Changing a nanobody against a bacterial SCP2 domain-containing protein

The target was a bacterial SCP2 domain-containing protein: MTAQQIFQEKITERLKERADKILAINSIYEFKVTGEASGDSIWTLDLTQPGGKISQGSGGQAKCTVTISVNDLSDIVEKKLNPQMAFMSGKLKVVGDMGLALKLGNIL

The starting nanobody, numbered sequentially rather than by an antibody scheme, was: EVQLAESGGGLVEPGGSLRLSCAASGRVSSIGIMGWGRQAPGKQRELVATIDSGGDEDYVDSVKGRFTISRDNAKNTVYLQMNSLKPEDTAVYYCNALYQDSSNVIELSWGQGTQVTVSS

Modelled complex:
Amino acid sequence: MTAQQIFQEKITERLKERADKILAINSIYEFKVTGEASGDSIWTLDLTQPGGKISQGSGGQAKCTVTISVNDLSDIVEKKLNPQMAFMSGKLKVVGDMGLALKLGNIL
Amino acid sequence: EVQLAESGGGLVEPGGSLRLSCAASGRVSSIGIMGWGRQAPGKQRELVATIDSGGDEDYVDSVKGRFTISRDNAKNTVYLQMNSLKPEDTAVYYCNALYQDSSNVIELSWGQGTQVTVSS
């Protein structure tokens, strides 16, 4: 899958399924997706709004920044790779708020 | 950099109770959050409960009111009191800890796991 497909289709659907848990997060994540031929992309998940808002690019306001390859992210959203295992193996790198890092399973 | 050792798992009848313990060693002063996850057969690992160094607790809905997480900061140990156990709680339970290195990179450690079996 491409980064755009992952965010616009899979993560968007996940946010709708988990709306009450997403609203409780009340914060902003930034994802840097690597490994695409078109180059790296940045995606902002603004969970301070009901239902969440996904946009391309950085707003500079994220409290939790996640770096992952497009192939590994695709495996996570397709349930082929557990997010916690990706974290342990270094495929998912997280900088910032610890509480938000632990809640990544609600988003992915 | 942080090692975790779980204990307290076992076989219990529905409605029973178990208390899990997990002791942390290594770079324990940098641990900000400890918690528990579980993995049932054929399912993905899910988080169950977390507790920060200030004692703020969080739980998944399926265990609220039945499970209680607690933390002894002096011993770097986290506990999970599991009451009113159901067959659906059968899983390997893993302790976890989030800690930060000097570059503010968040590291996540998981323990080896302890089996909890609830059998009717």

All structures and effects on binding here were computed, so they are plausible estimates and not measurements.

Round 1 changed Asn96 to Phe, Asp101 to Ile and Asn104 to Gly in the binder's CDR3 loop, and the set was predicted to be helpful. The starting nanobody had no reliable placement on the target, but now Phe96 rested against target Leu102 and Gly104 grazed target Val94, Val95 and Gly96. Ile101 made no lasting contact. Glycine's flexibility may have helped the loop settle, though no single change could be credited. This became the current lead.

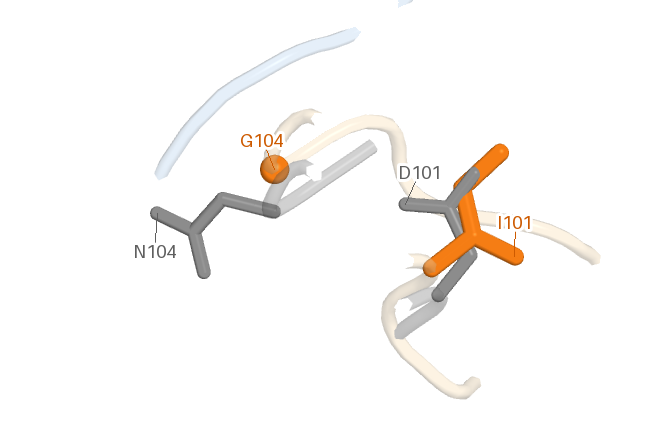
Asn104 to Gly and Asp101 to Ile, with old side chains gray and new ones orange; target residues, blue elsewhere, are too distant to draw. The close-ups each come from a single predicted structure, whose polar contacts are dashed; the description keeps to bonds found in a majority of the models.

Round 2 tried Ile106 to Met and Leu108 to Phe in CDR3, which was expected to reduce affinity sharply. Ile106 had nestled against target Phe87, Val94 and Met98, with a hydrogen bond between its backbone and that of Val94, while Leu108 met target Met88. The variant could not be placed reliably, perhaps because the longer or bulkier side chains fitted poorly.

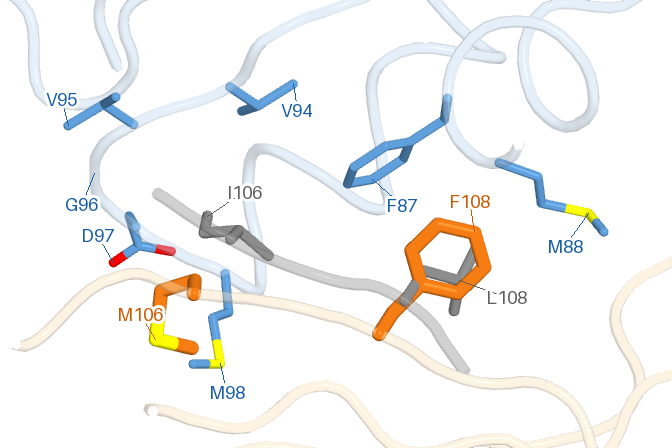
Ile106 to Met and Leu108 to Phe, overlaid on the earlier pose near target Phe87, Met88 and Met98.

Round 3 combined Phe96 to Trp, Ile106 to Ala and Leu108 to Gly, and was predicted to be very harmful. No dependable binding arrangement remained. Alanine and glycine removed most of the hydrocarbon that had covered target Phe87, Met88, Val94 and Met98, and tryptophan may have crowded target Leu102.

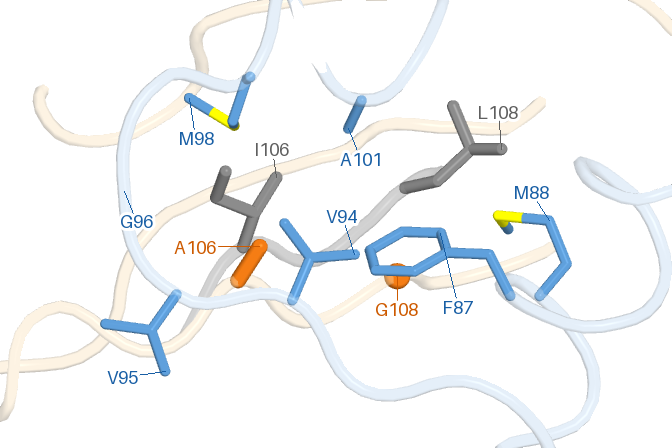
Ile106 to Ala and Leu108 to Gly near target Phe87, Met88, Val94 and Met98.

In round 4, Tyr99 to Ala and Leu108 to Pro were expected to enhance affinity. CDR3 position 99 only brushed target Met98, before and after. Pro108 kept leucine's contact with target Met88 and added Phe87. Either that contact or the removal of a large, little-used ring could have helped, and both changes were carried forward.

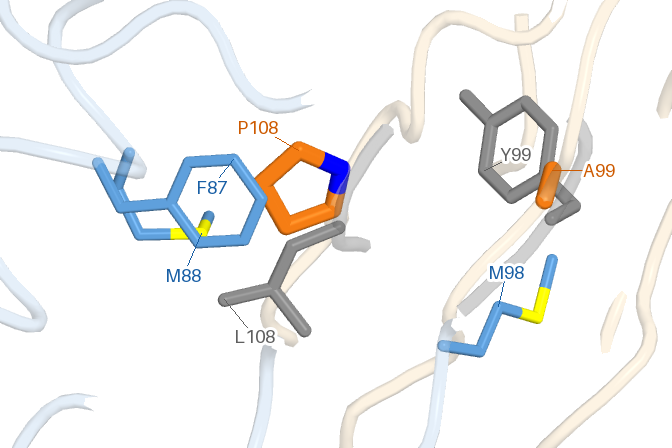
Leu108 to Pro and Tyr99 to Ala beside target Phe87, Met88 and Met98.

Round 5 paired Ile106 to Arg with Ser109 to Gly, and a large loss of affinity was predicted. Arg106 held none of isoleucine's contacts, and position 109 had none either way. Binder Gly104 also lost a backbone hydrogen bond to target Gly96, and new contacts from binder Leu47 and Val105 did not compensate. A charged side chain probably suited this oily patch poorly.

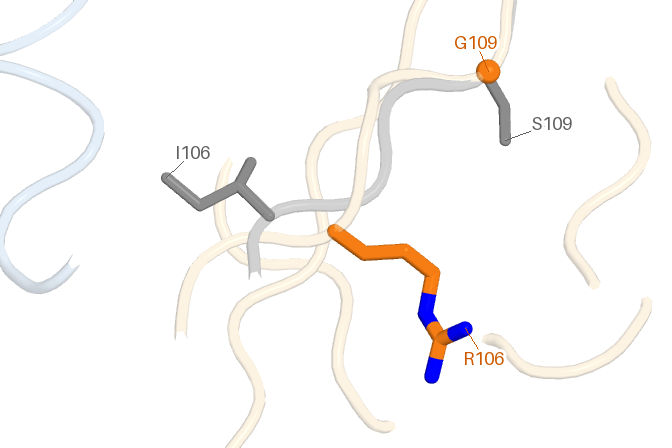
Ile106 to Arg and Ser109 to Gly, with the old binder overlaid on the new pose and no target residue near enough to draw.

Round 6 changed Gly32 to Leu in CDR1, along with Ile106 to Thr and Ser109 to Gly. This was predicted to be strongly harmful. Gly32 had only skimmed target Met98, and the variant's placement became uncertain. Threonine branches like isoleucine but is smaller and polar, so it may have covered target Phe87 and Met98 less well.

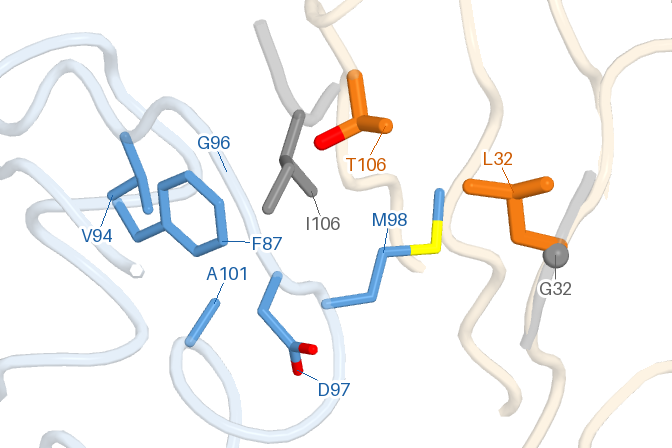
Ile106 to Thr and Gly32 to Leu, overlaid on the earlier pose near target Phe87 and Met98.

Ser103 to Glu and Ile106 to Trp, in round 7, were expected to reduce affinity greatly. Ser103 had lightly touched target Val95, and the variant found no convincing position. Tryptophan may have been too large for the space by target Phe87 and Met98, though the new charge could also have mattered.

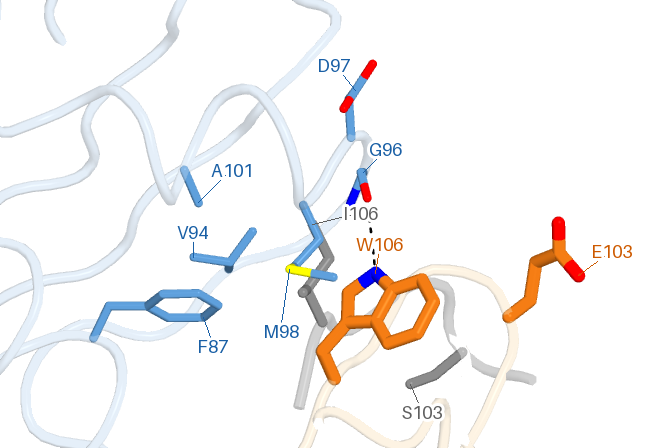
Ile106 to Trp and Ser103 to Glu near target Phe87, Val94 and Met98.

Round 8 changed Gly104 to Thr, Val105 to Leu and Ile106 to Phe, and was predicted to be very harmful. This stretch of CDR3 had formed backbone hydrogen bonds with target Val94 and Gly96, much as neighboring strands do. Three larger side chains may have disturbed that pairing, since no reliable complex emerged.

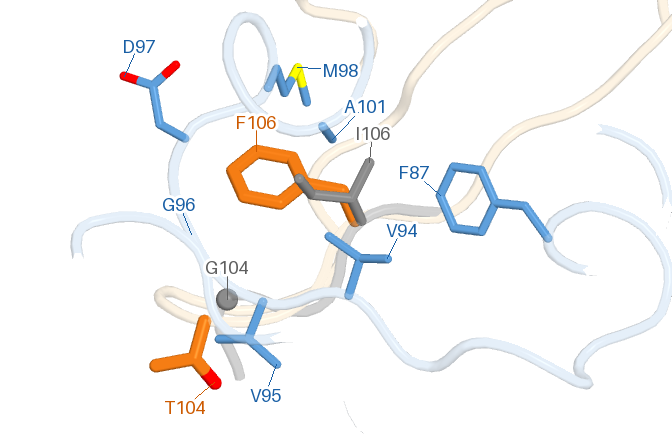
Ile106 to Phe and Gly104 to Thr, overlaid on the earlier pose near target Phe87, Val94 and Gly96.

Round 9 changed Asp58 to Val in CDR2 and returned Phe96 to Asn, which together were expected to enhance affinity. Asp58 had made no stable contact, whereas Val58 lay against target Asn82, Gln84 and Met85. Position 96 moved from target Leu102 to Met88 as the nanobody shifted, and binder Ile33 traded target Met98 for Gln84, Phe87 and Met88. Better coverage of this helix apparently outweighed the losses, including binder Ile106's contact with target Phe87. Both changes entered the current lead.

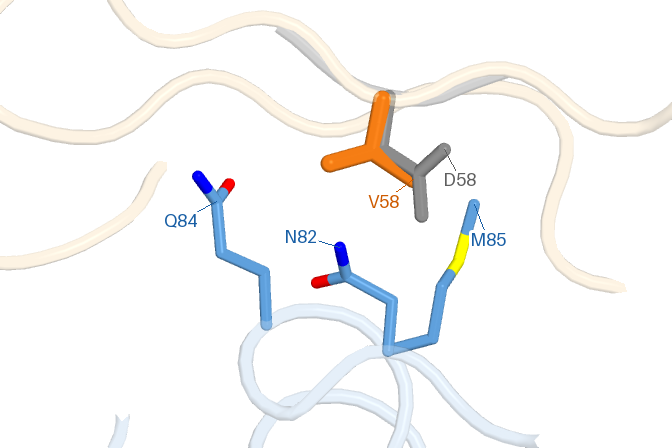
Asp58 to Val by target Asn82, Gln84 and Met85, with the old binder overlaid on the new pose.

In round 10, Val58 to Leu and Ala97 to Tyr were predicted to be harmful. Leu58 met the same residues as valine, and CDR3 position 97 still only grazed target Met88. Meanwhile, binder Asp52 lost its packing against target Gln84, as did binder Gln100 against target Met98. The added bulk may have loosened the fit elsewhere.

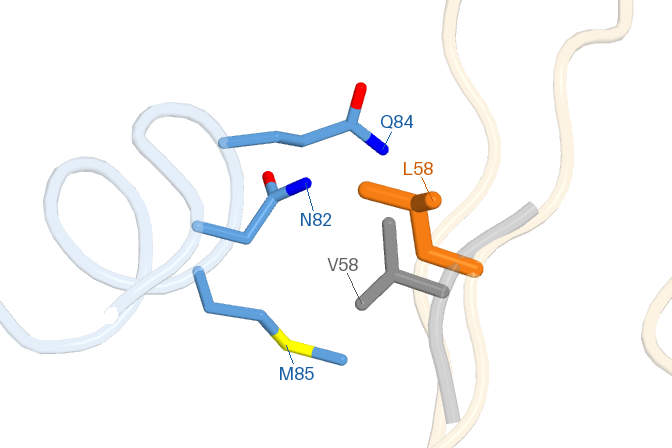
Val58 to Leu beside target Asn82, Gln84 and Met85.

Round 11 changed Ser29 to Arg in CDR1 and was predicted to be harmless, with no gain. Neither residue engaged the target. Binder Gly104 lost its backbone bond to target Gly96, at no evident cost, and the change was not kept.

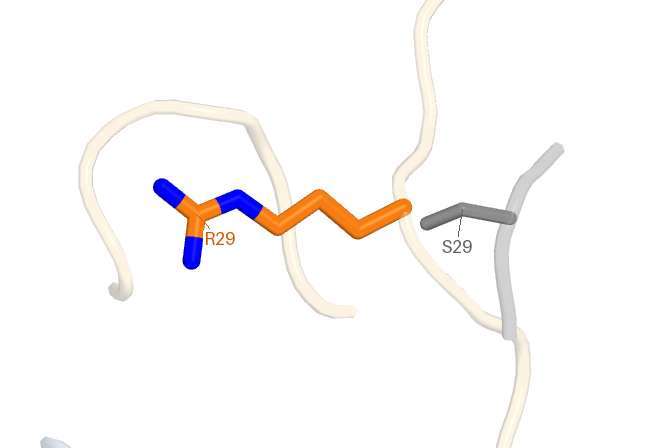
Ser29 to Arg, with no target residue close enough to show.

Round 12 brought Thr50 to Leu in CDR2 and Ile106 to His, a pair expected to reduce affinity. Thr50 had hydrogen-bonded to target Gln84 while touching Met85 and Met88. In a shifted arrangement, Leu50 met target Gln84, Phe87, Met88 and Leu102, but its side chain could not make that bond. His106 kept target Met98 and lost Val94, backbone bond included. The new packing seemingly could not replace those polar anchors.

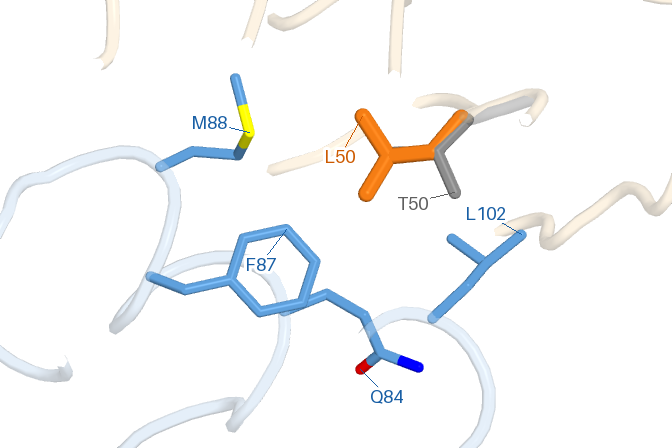
Thr50 to Leu among target Gln84, Phe87, Met88 and Leu102, with the old binder overlaid on the new pose.

Ile51 to Leu, Asp52 to Gly and Val105 to Trp made up round 13, which was expected to leave affinity about the same. CDR2 position 51 stayed marginal, and Gly52 replaced aspartate's packing against target Gln84 with a backbone hydrogen bond. Trp105 leaned more fully on target Val94 and Val95 than valine had. These contacts brought no net benefit, and the current lead stood.

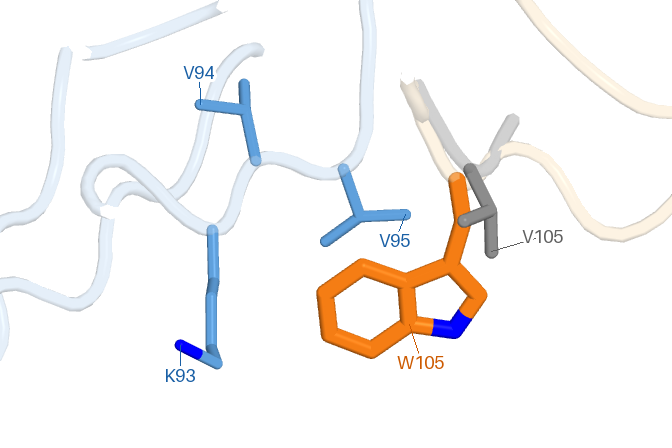
Val105 to Trp beside target Lys93, Val94 and Val95.

Round 14 returned Pro108 to Leu, and this was predicted to be helpful. Both residues lay against target Met88, but binder Asn96 now gained a hydrogen bond to that residue's backbone, while binder Ile106 lost its bond to target Val94. Releasing proline's constraint may have let the loop readjust. Leucine was kept, and the result suggested that proline had either not driven the round 4 gain or lost its value when the nanobody shifted.

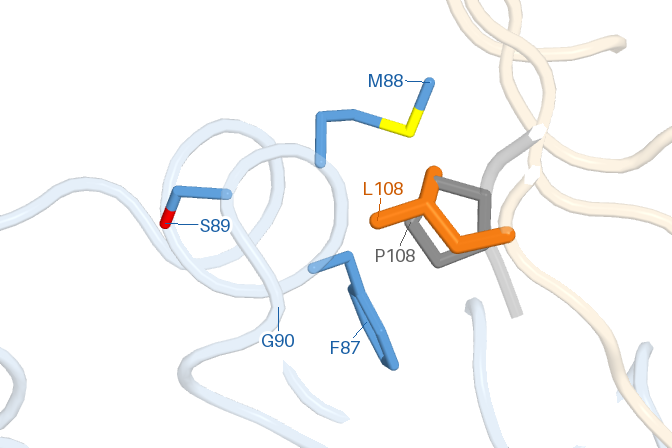
Pro108 to Leu near target Phe87, Met88, Ser89 and Gly90.

In round 15, Leu108 to Gln was expected to reduce affinity. Glutamine still touched target Met88 and bonded to its backbone, but binder Asn96 lost its own bond there. Although binder Asp52 gained a backbone bond to target Gln84, the cost of partly burying a polar amide against methionine was probably greater.

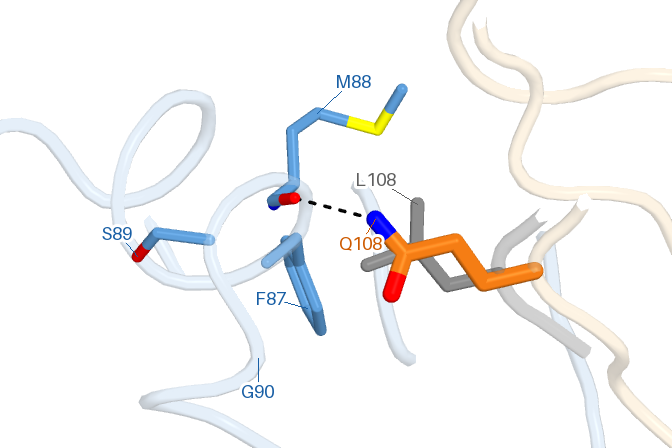
Leu108 to Gln near target Phe87, Met88, Ser89 and Gly90.

Round 16 changed Ser53 to Leu in CDR2, with a neutral predicted effect. Both side chains only brushed target Leu102, so the extra hydrocarbon apparently found little to cover. The change was not adopted.

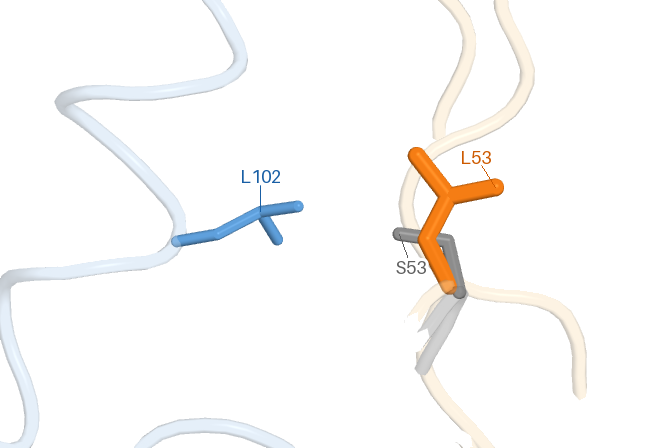
Ser53 to Leu beside target Leu102.

The best design overall came from round 14: EVQLAESGGGLVEPGGSLRLSCAASGRVSSIGIMGWGRQAPGKQRELVATIDSGGDEVYVDSVKGRFTISRDNAKNTVYLQMNSLKPEDTAVYYCNALAQISSGVIELSWGQGTQVTVSS

It carried Asp58 to Val, Tyr99 to Ala, Asp101 to Ile and Asn104 to Gly. Its interface was modelled with confidence, and it was predicted to bind far better than the starting nanobody.

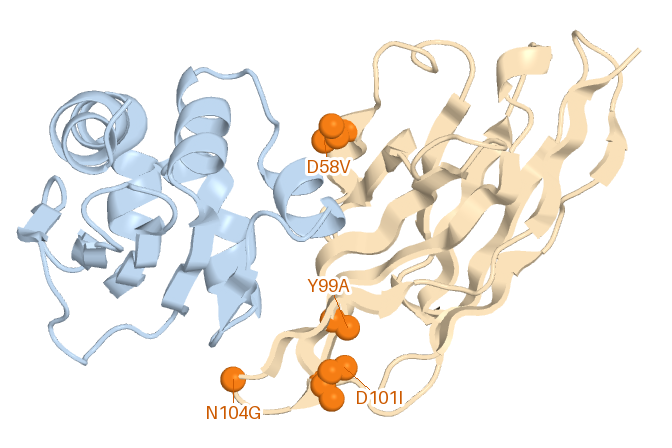
The final complex, with the target pale blue, the binder pale orange and side chains that differ from the start as orange spheres.

The predictions favored medium-sized aliphatic side chains over the target's helical patch of Met85, Phe87, Met88, Met98 and Leu102, supplied by binder Ile33, Leu47, Val58, Leu98, Ile106 and Leu108. Hydrogen bonds accompanied this packing. Binder Thr50 and the backbone of Asp56 bonded to target Gln84, against which binder Asp52 also rested. The amides of binder Asn96 and Gln100 reached the target backbone, the former at Met88 and the latter at Gly96 and Met98, and the small binder Gly104 paired with target Gly96.

The predictions disfavored every variant that replaced binder Ile106, although it was never changed alone. They also went against polar glutamine at binder position 108 and, in combined changes, leucine at 50 or 58. Larger side chains at the peripheral positions 29, 53 and 105 brought no predicted gain.